Mutating a nanobody against a hemerythrin-like protein

The target is a hemerythrin-like domain-containing protein from Halieaceae, possibly one domain of it: MSIARGTATVNGTAVRPSSSQLIWQETQHQRLFELLDALAGEAELGEVLTELHRYAEEHFALEEAYMEALAFPERAPHCRAHEKFRAQLAEIDASNISDSAVREMTAMFLREWLTRHIYGIDKTLEAFILASDLK

The starting nanobody, numbered sequentially rather than by an antibody scheme, is: QVQLVESGGGLVQPGGSLRLSCAASGFTSSLIFMNWYRQVPGQGLEWVTSILSESVTKYADSVKGRFTVSRDNPKSTVSLQMNSLKPEDTGVYYCMAQGLRRNFPDHWGQGTQVTVSS

Folding the sequences together gives this model.
Amino acid sequence: MSIARGTATVNGTAVRPSSSQLIWQETQHQRLFELLDALAGEAELGEVLTELHRYAEEHFALEEAYMEALAFPERAPHCRAHEKFRAQLAEIDASNISDSAVREMTAMFLREWLTRHIYGIDKTLEAFILASDLK
Amino acid sequence: QVQLVESGGGLVQPGGSLRLSCAASGFTSSLIFMNWYRQVPGQGLEWVTSILSESVTKYADSVKGRFTVSRDNPKSTVSLQMNSLKPEDTGVYYCMAQGLRRNFPDHWGQGTQVTVSS
């Protein structure tokens, strides 16, 4: 049985639509966005980048495991998108983004990629998992 | 060998426009900030603008709303459209490539002269 998360409202206005009806996926998406916000801010840069690398890998690996277990038809292009992001993260060294403007622009770039991925091809994967017995 | 070649400088009246171009070659990294700096007479180097992607840009306050940076990755060029030029914009304009990975040194072009004068 999957746990679905409904839309919250305040004075009849939706606060924010969720990124996924899969609780694990929504939770991981929110953590990734929090790490990107921390990257743009004043948090310890080395720690934020280490957490971003680790958590992005955990998130991608879980999605890839679902895609393999369910024989997801779009697995190959989805995995290629993950590999491109992994490669871009690997090109970022803390010593080269310590300037606040560079740090902010780097976070903006990664946030745009993540947003397109999450609200794009992740929606197809979400729907496929929700239709399965592995949700 | 990374090479950066600026072009498009020249003499223009106040209020006029110029478009600078920076042709880049020899990059070994896919995540590279392209920057424009200028050497204003009597002052040090001044940062003007940076671009990481078509949608990720920043501008110095002195040029916001007047200058637009753009990037054509297939053509390996970065352009700086300069509108509403003022005499204070006079200087030598340099493009500079700044990689995000370890052991990618900053690479500078030779510069192009922009002169804004009546």

All structures and binding effects here are predicted by computer, and none is measured in a laboratory.

What does S29R+R102Y do, given that the nanobody's Ser29 in CDR1 hydrogen-bonds to target Glu91 and its Arg102 in CDR3 rests against target Asp93? The design is predicted to bind far worse than the start, which remains the current lead. No reliable pose emerges, so neither mutation can be singled out, though both alter polar residues facing acidic ones.

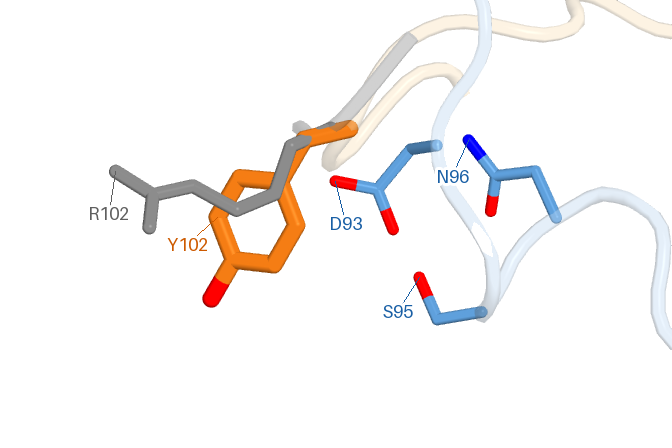
R102Y near target Asp93, Ser95 and Asn96, with the old side chain gray, the new one orange and target residues blue. In every panel, a dashed line is a polar contact in that particular model; the text follows the consensus of the predictions, so the two can differ.

How about S29R+S53H, which replaces the same Glu91 partner along with CDR2's Ser53, a neighbor of target Phe109? Predicted binding is sharply reduced, and the nanobody's placement is uncertain. Either bulkier side chain may crowd a spot where serine fits.

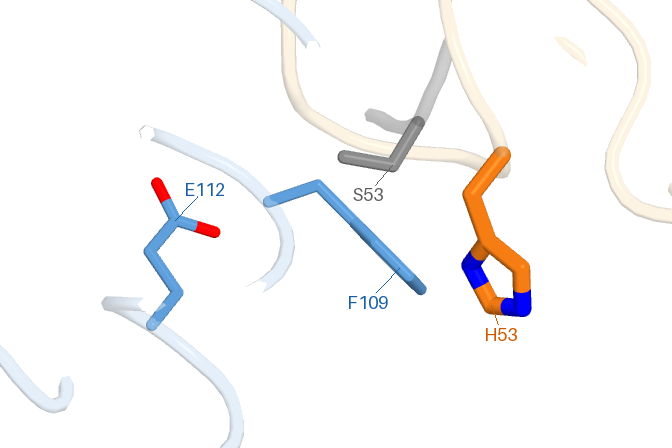
S53H beside target Phe109 and Glu112.

In CDR2, Ser50 touches target Met105 and Ser55 hydrogen-bonds to target Glu112, so what follows from S50G+S55Y? The pair is predicted to be very harmful, leaving no dependable contacts to inspect. Glycine might loosen the backbone, or tyrosine might be too long to keep the hydrogen bond.

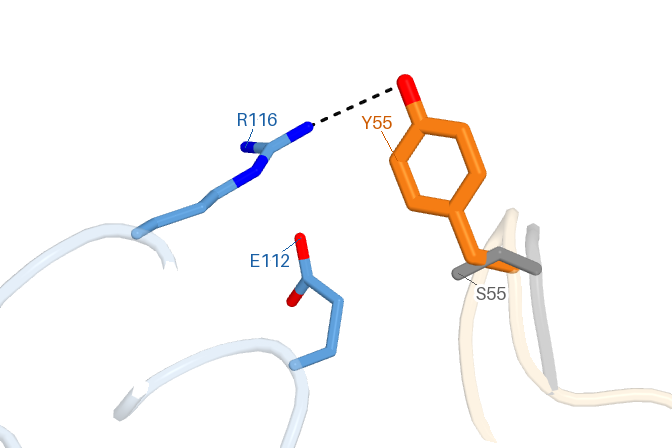
S55Y near target Glu112 and Arg116.

What happens with S53N+V56I, where Ser53 meets target Phe109 and CDR2's Val56 lies against Met105, Met108 and Phe109 on a target helix? These modest enlargements are predicted to impair binding severely. With no trustworthy pose, a shortage of room along the helix is only a guess.

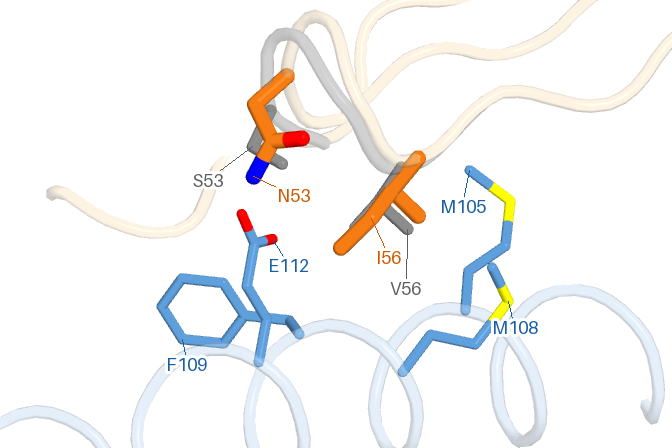
S53N+V56I with target Met105, Met108, Phe109 and Glu112.

CDR1's Leu31 contacts target Glu91, Ile92 and Phe109, while Ser55 bonds to target Glu112. How does L31T+S55T fare? It is predicted to destabilize the complex greatly, and no clear binding arrangement remains. Threonine, shorter and more polar than leucine, may cover Ile92 and Phe109 poorly, but this design does not separate the two mutations.

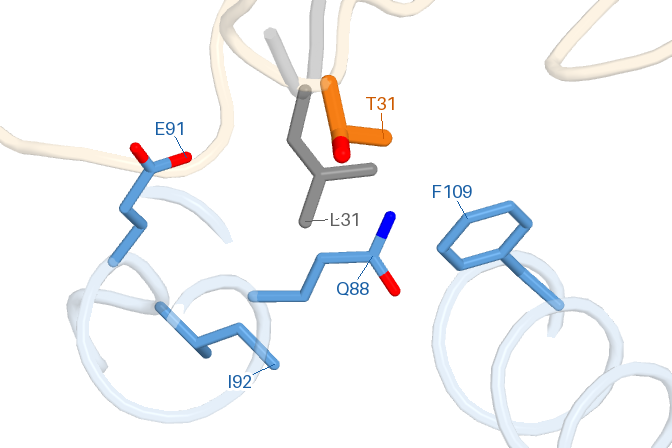
L31T among target Gln88, Glu91, Ile92 and Phe109.

CDR2's Lys58 forms a salt bridge with target Glu104 and touches Ala101 and Met105. CDR3's Arg101 lies against target Glu91, with backbone hydrogen bonds to it and to Asn96. What comes of K58F+R101Y? Predicted binding is much reduced, with no settled pose. Removing two positive charges near glutamates could matter, as could fitting in two rigid rings.

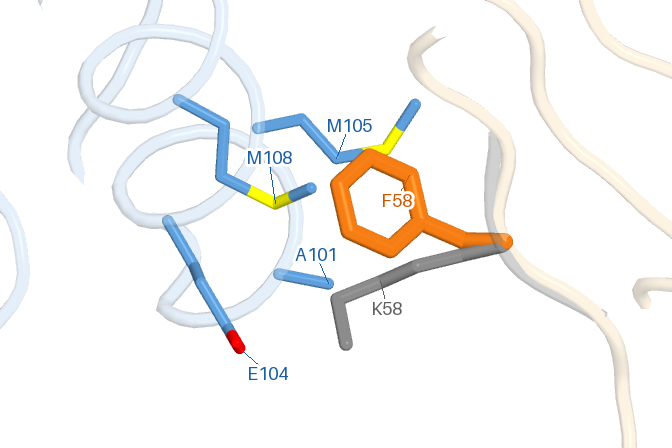
K58F laid onto the earlier design's pose, with target Ala101, Glu104, Met105 and Met108.

What about F33I+S55T, when CDR1's Phe33 sits against target Val102 and Met105, and Ser55 bonds to target Glu112? This design is predicted to bind better and becomes the current lead, carrying both mutations forward. Ile33 touches only Val102, while Thr55 keeps the hydrogen bond and also presses against Glu112. Elsewhere, the nanobody's Leu100 reaches target Thr106, but its Ser30 and Leu31 lose their hydrogen bonds to Glu91. The nanobody may sit more comfortably along the helix, though neither mutation can take the credit alone.

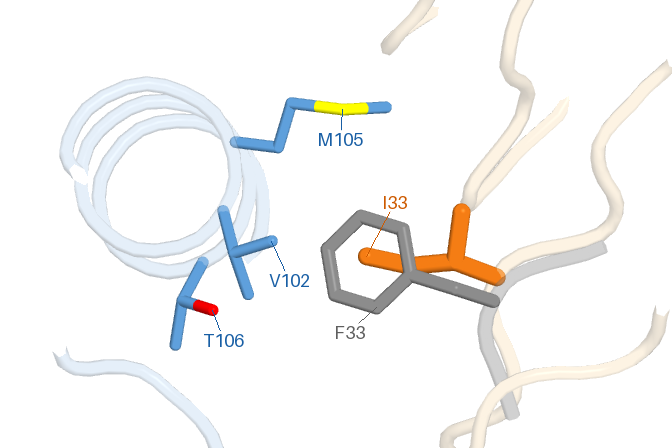
F33I beside target Val102, Met105 and Thr106.

In the current lead, Lys58 and Arg102 form salt bridges with target Glu104 and Asp93, respectively. What is the effect of K58W+R102Y? It is predicted to be very harmful, and the complex cannot be modelled with confidence. The loss of both charge pairs is a plausible cause, as is the added bulk.

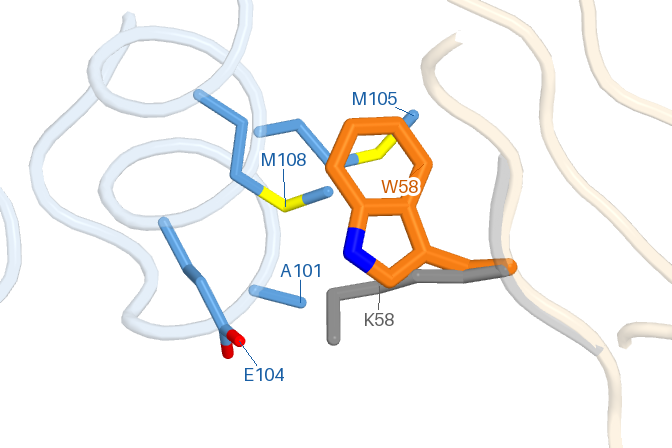
K58W laid onto the earlier design's pose, with target Ala101, Glu104, Met105 and Met108.

And K58S alone, which shortens the side chain spanning target Ala101, Glu104 and Met105? The design is predicted to bind worse. Ser58 only grazes Met105, and the salt bridge is gone. The nanobody's Ser30 and Arg101 gain hydrogen bonds to Glu91, while its Leu31 parts from Glu91 and its Leu100 from Thr106. Lysine probably suits this spot by offering both a long carbon chain and a positive tip.

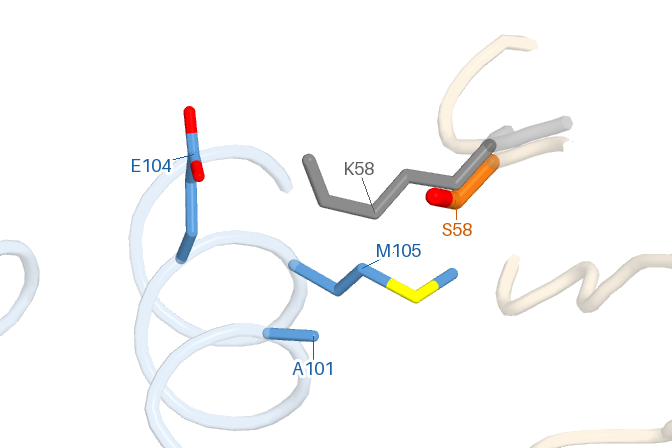
K58S near target Ala101, Glu104 and Met105.

CDR3's Leu100 nestles against target Ile97 and Thr106, and its backbone bonds to that of Asp93. What does L100S do? It is predicted to impair binding severely, with no credible pose. Serine could still make the backbone bond, which suggests that leucine's hydrophobic side chain is what counts.

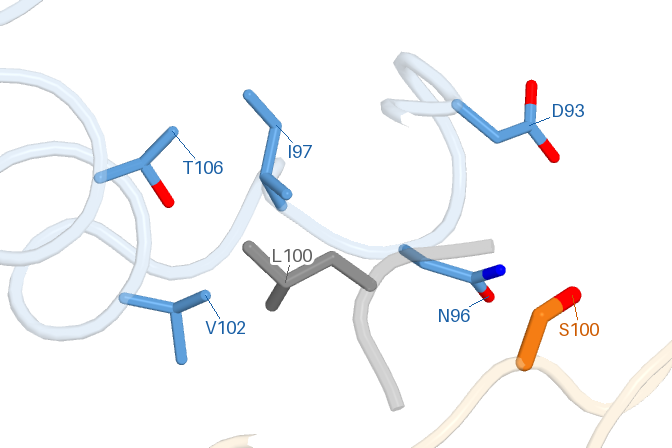
L100S laid onto the earlier design's pose, with target Asp93, Ile97 and Thr106.

How does V56P play out at the valine touching target Met105, Met108 and Phe109? Predicted binding is greatly reduced. Pro56 keeps Met108 and Phe109 but loses Met105, while the nanobody gains backbone hydrogen bonds to Glu91 and a contact with Ile92. These shifts hardly explain so large an effect. Proline's rigid ring and missing amide hydrogen may strain CDR2.

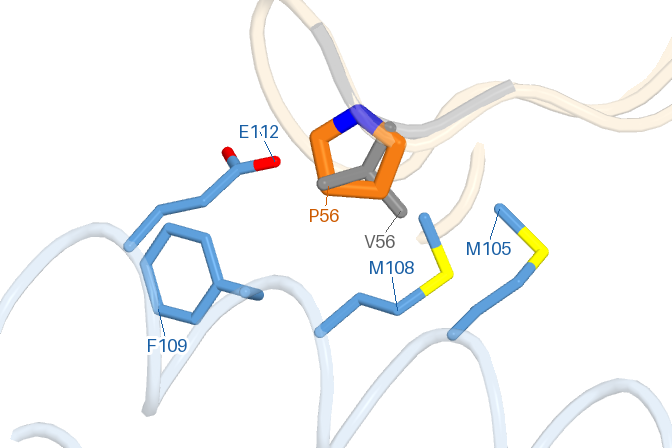
V56P with target Met105, Met108, Phe109 and Glu112.

What if S50I puts a hydrophobic side chain where Ser50 meets target Met105? The mutation is predicted to destabilize the complex badly, leaving its geometry unresolved. Isoleucine is chemically compatible with methionine, so the likelier problem is room for its branched bulk.

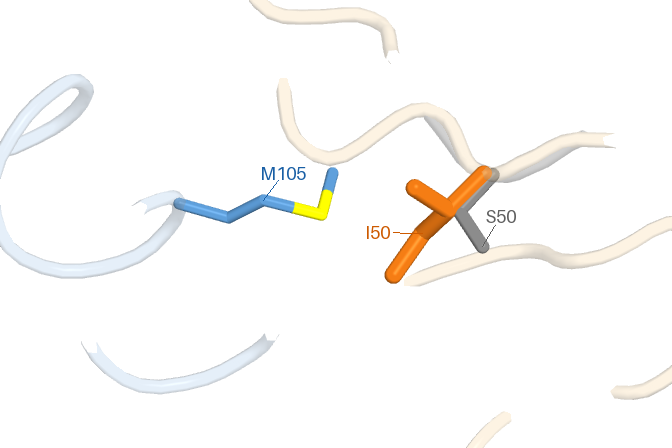
S50I laid onto the earlier design's pose, beside target Met105.

Arg101 now lies against target Glu91 and has a backbone hydrogen bond to Asn96. Where does R101F take the design? It is predicted to improve binding and joins the current lead. Phe101 keeps the Glu91 contact without the Asn96 bond, and the nanobody's Lys58 leaves target Ala101. No new contact explains the gain. Perhaps a flat ring covers the carbon portion of Glu91 with less flexibility to give up than arginine.

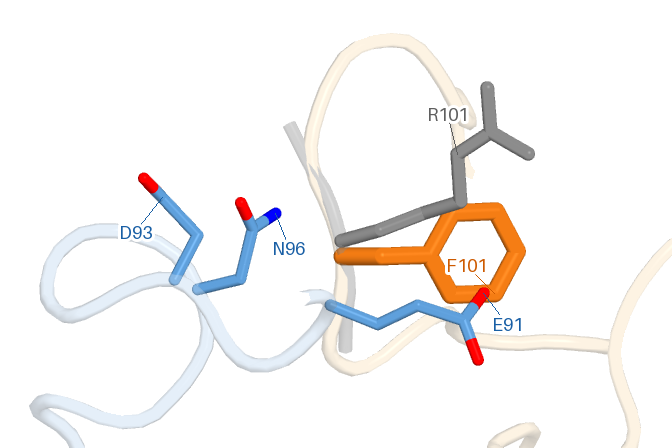
R101F near target Glu91, Asp93 and Asn96.

With Thr55 now just brushing target Glu112, and Val56 still on Met105, Met108 and Phe109, what does T55V+V56A bring? Predicted binding is essentially unchanged, and the current lead stays. Val55 rests against Glu112, while Ala56 retains only Phe109. The nanobody's Ser29 loses its bond to Glu91, its Ser30 gains one to Gln88, and its Lys58 regains Ala101. Gains may offset losses, so valine's full reach at position 56 seems dispensable in this pairing.

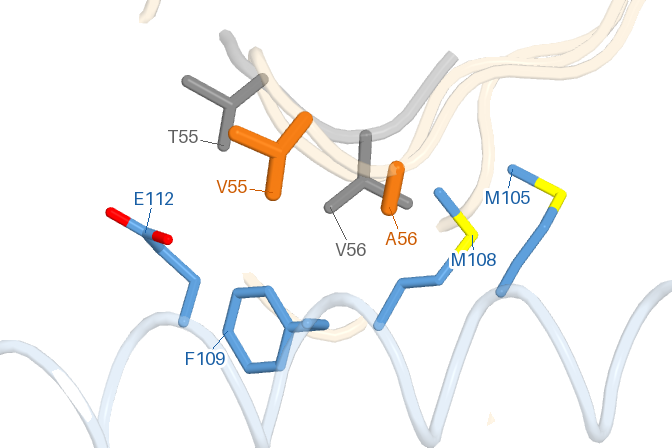
T55V+V56A with target Met105, Met108, Phe109 and Glu112.

Ser30 makes only glancing contact with target Gln88, and Ile33 now touches both Val102 and Met105. How does S30I+I33D turn out? It is predicted to bind far worse, without a convincing pose. Burying aspartate's charge against two hydrophobic residues is probably costly, although Ile30 may contribute.

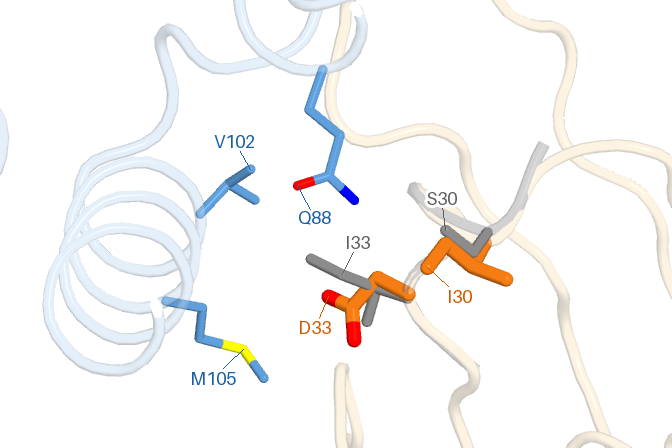
S30I+I33D laid onto the earlier design's pose, with target Gln88, Val102 and Met105.

What of L31Y, with Leu31 currently set among target Gln88, Glu91 and Phe109? The mutation is predicted to be very harmful, and its contacts cannot be reliably placed. Taken with the earlier threonine design, this suggests a site suited to leucine's size and nonpolar character.

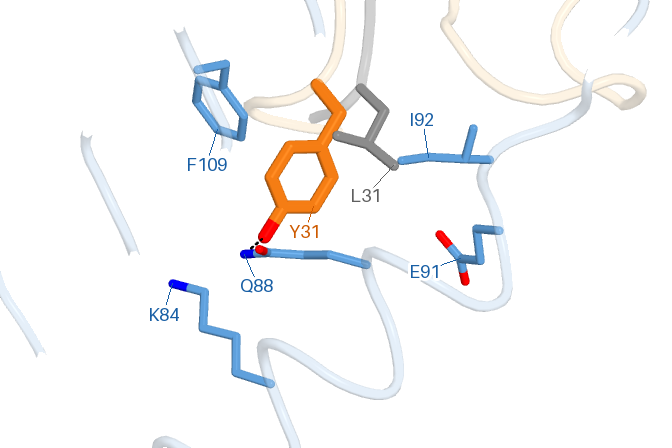
L31Y among target Gln88, Glu91, Ile92 and Phe109.

What changes when F101Y adds a hydroxyl to the ring lying on target Glu91? Predicted binding is reduced, so phenylalanine stays. Tyr101 keeps the Glu91 contact and restores the backbone bond to Asn96, and the nanobody's Lys58 touches Ala101 again. Those additions do not explain the result, though the hydroxyl might shed water without finding a good partner.

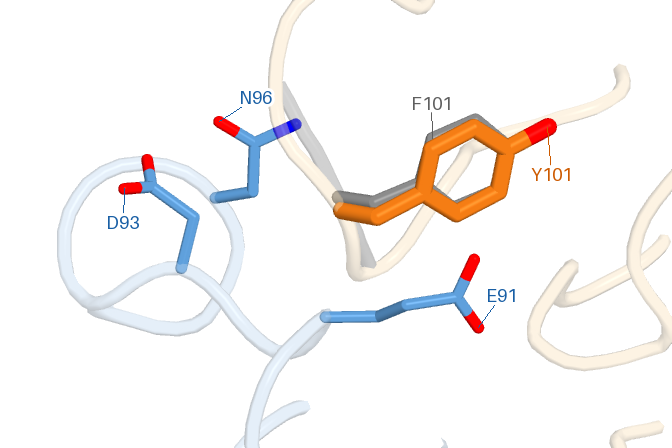
F101Y near target Glu91, Asp93 and Asn96.

The best design overall carries F33I+S55T+R101F and is predicted to bind far better than the start, with a confidently modelled interface: QVQLVESGGGLVQPGGSLRLSCAASGFTSSLIIMNWYRQVPGQGLEWVTSILSETVTKYADSVKGRFTVSRDNPKSTVSLQMNSLKPEDTGVYYCMAQGLFRNFPDHWGQGTQVTVSS

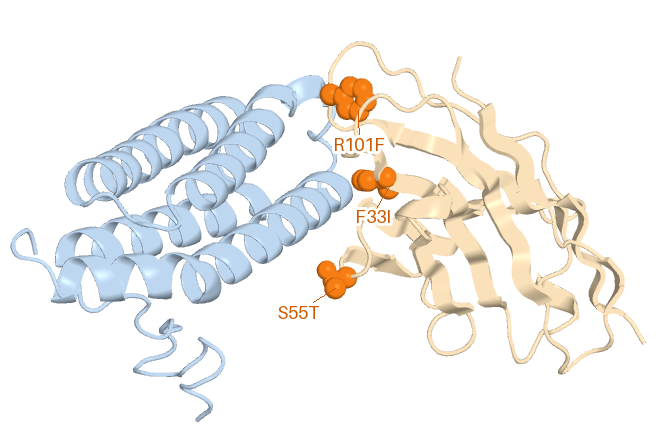
The final complex, with the target pale blue, the nanobody pale orange and the side chains of F33I+S55T+R101F as orange spheres.

Against this target, the predictions favor closely fitting hydrophobic side chains over the helical patch of Val102, Met105, Met108 and Phe109, supplied by the nanobody's Leu31, Ile33, Leu52 and Val56, with small serines at 50 and 53. Around that patch, they favor Leu100 against target Ile97 and Thr106, Lys58 paired with target Glu104, and phenylalanine over arginine or tyrosine at 101, facing target Glu91. The nanobody's Ser29, bonded to Glu91, and Arg102, beside Asp93, appear worth keeping, though neither is changed alone. Position 55 accommodates threonine, or valine alongside Ala56.

The predictions argue against tyrosine at 31, isoleucine at 50, proline at 56 and serine at 58 or 100, and less directly against a negative charge at 33. They appear to reward fit more than extra hydrogen bonds, since both helpful steps give some of those bonds up.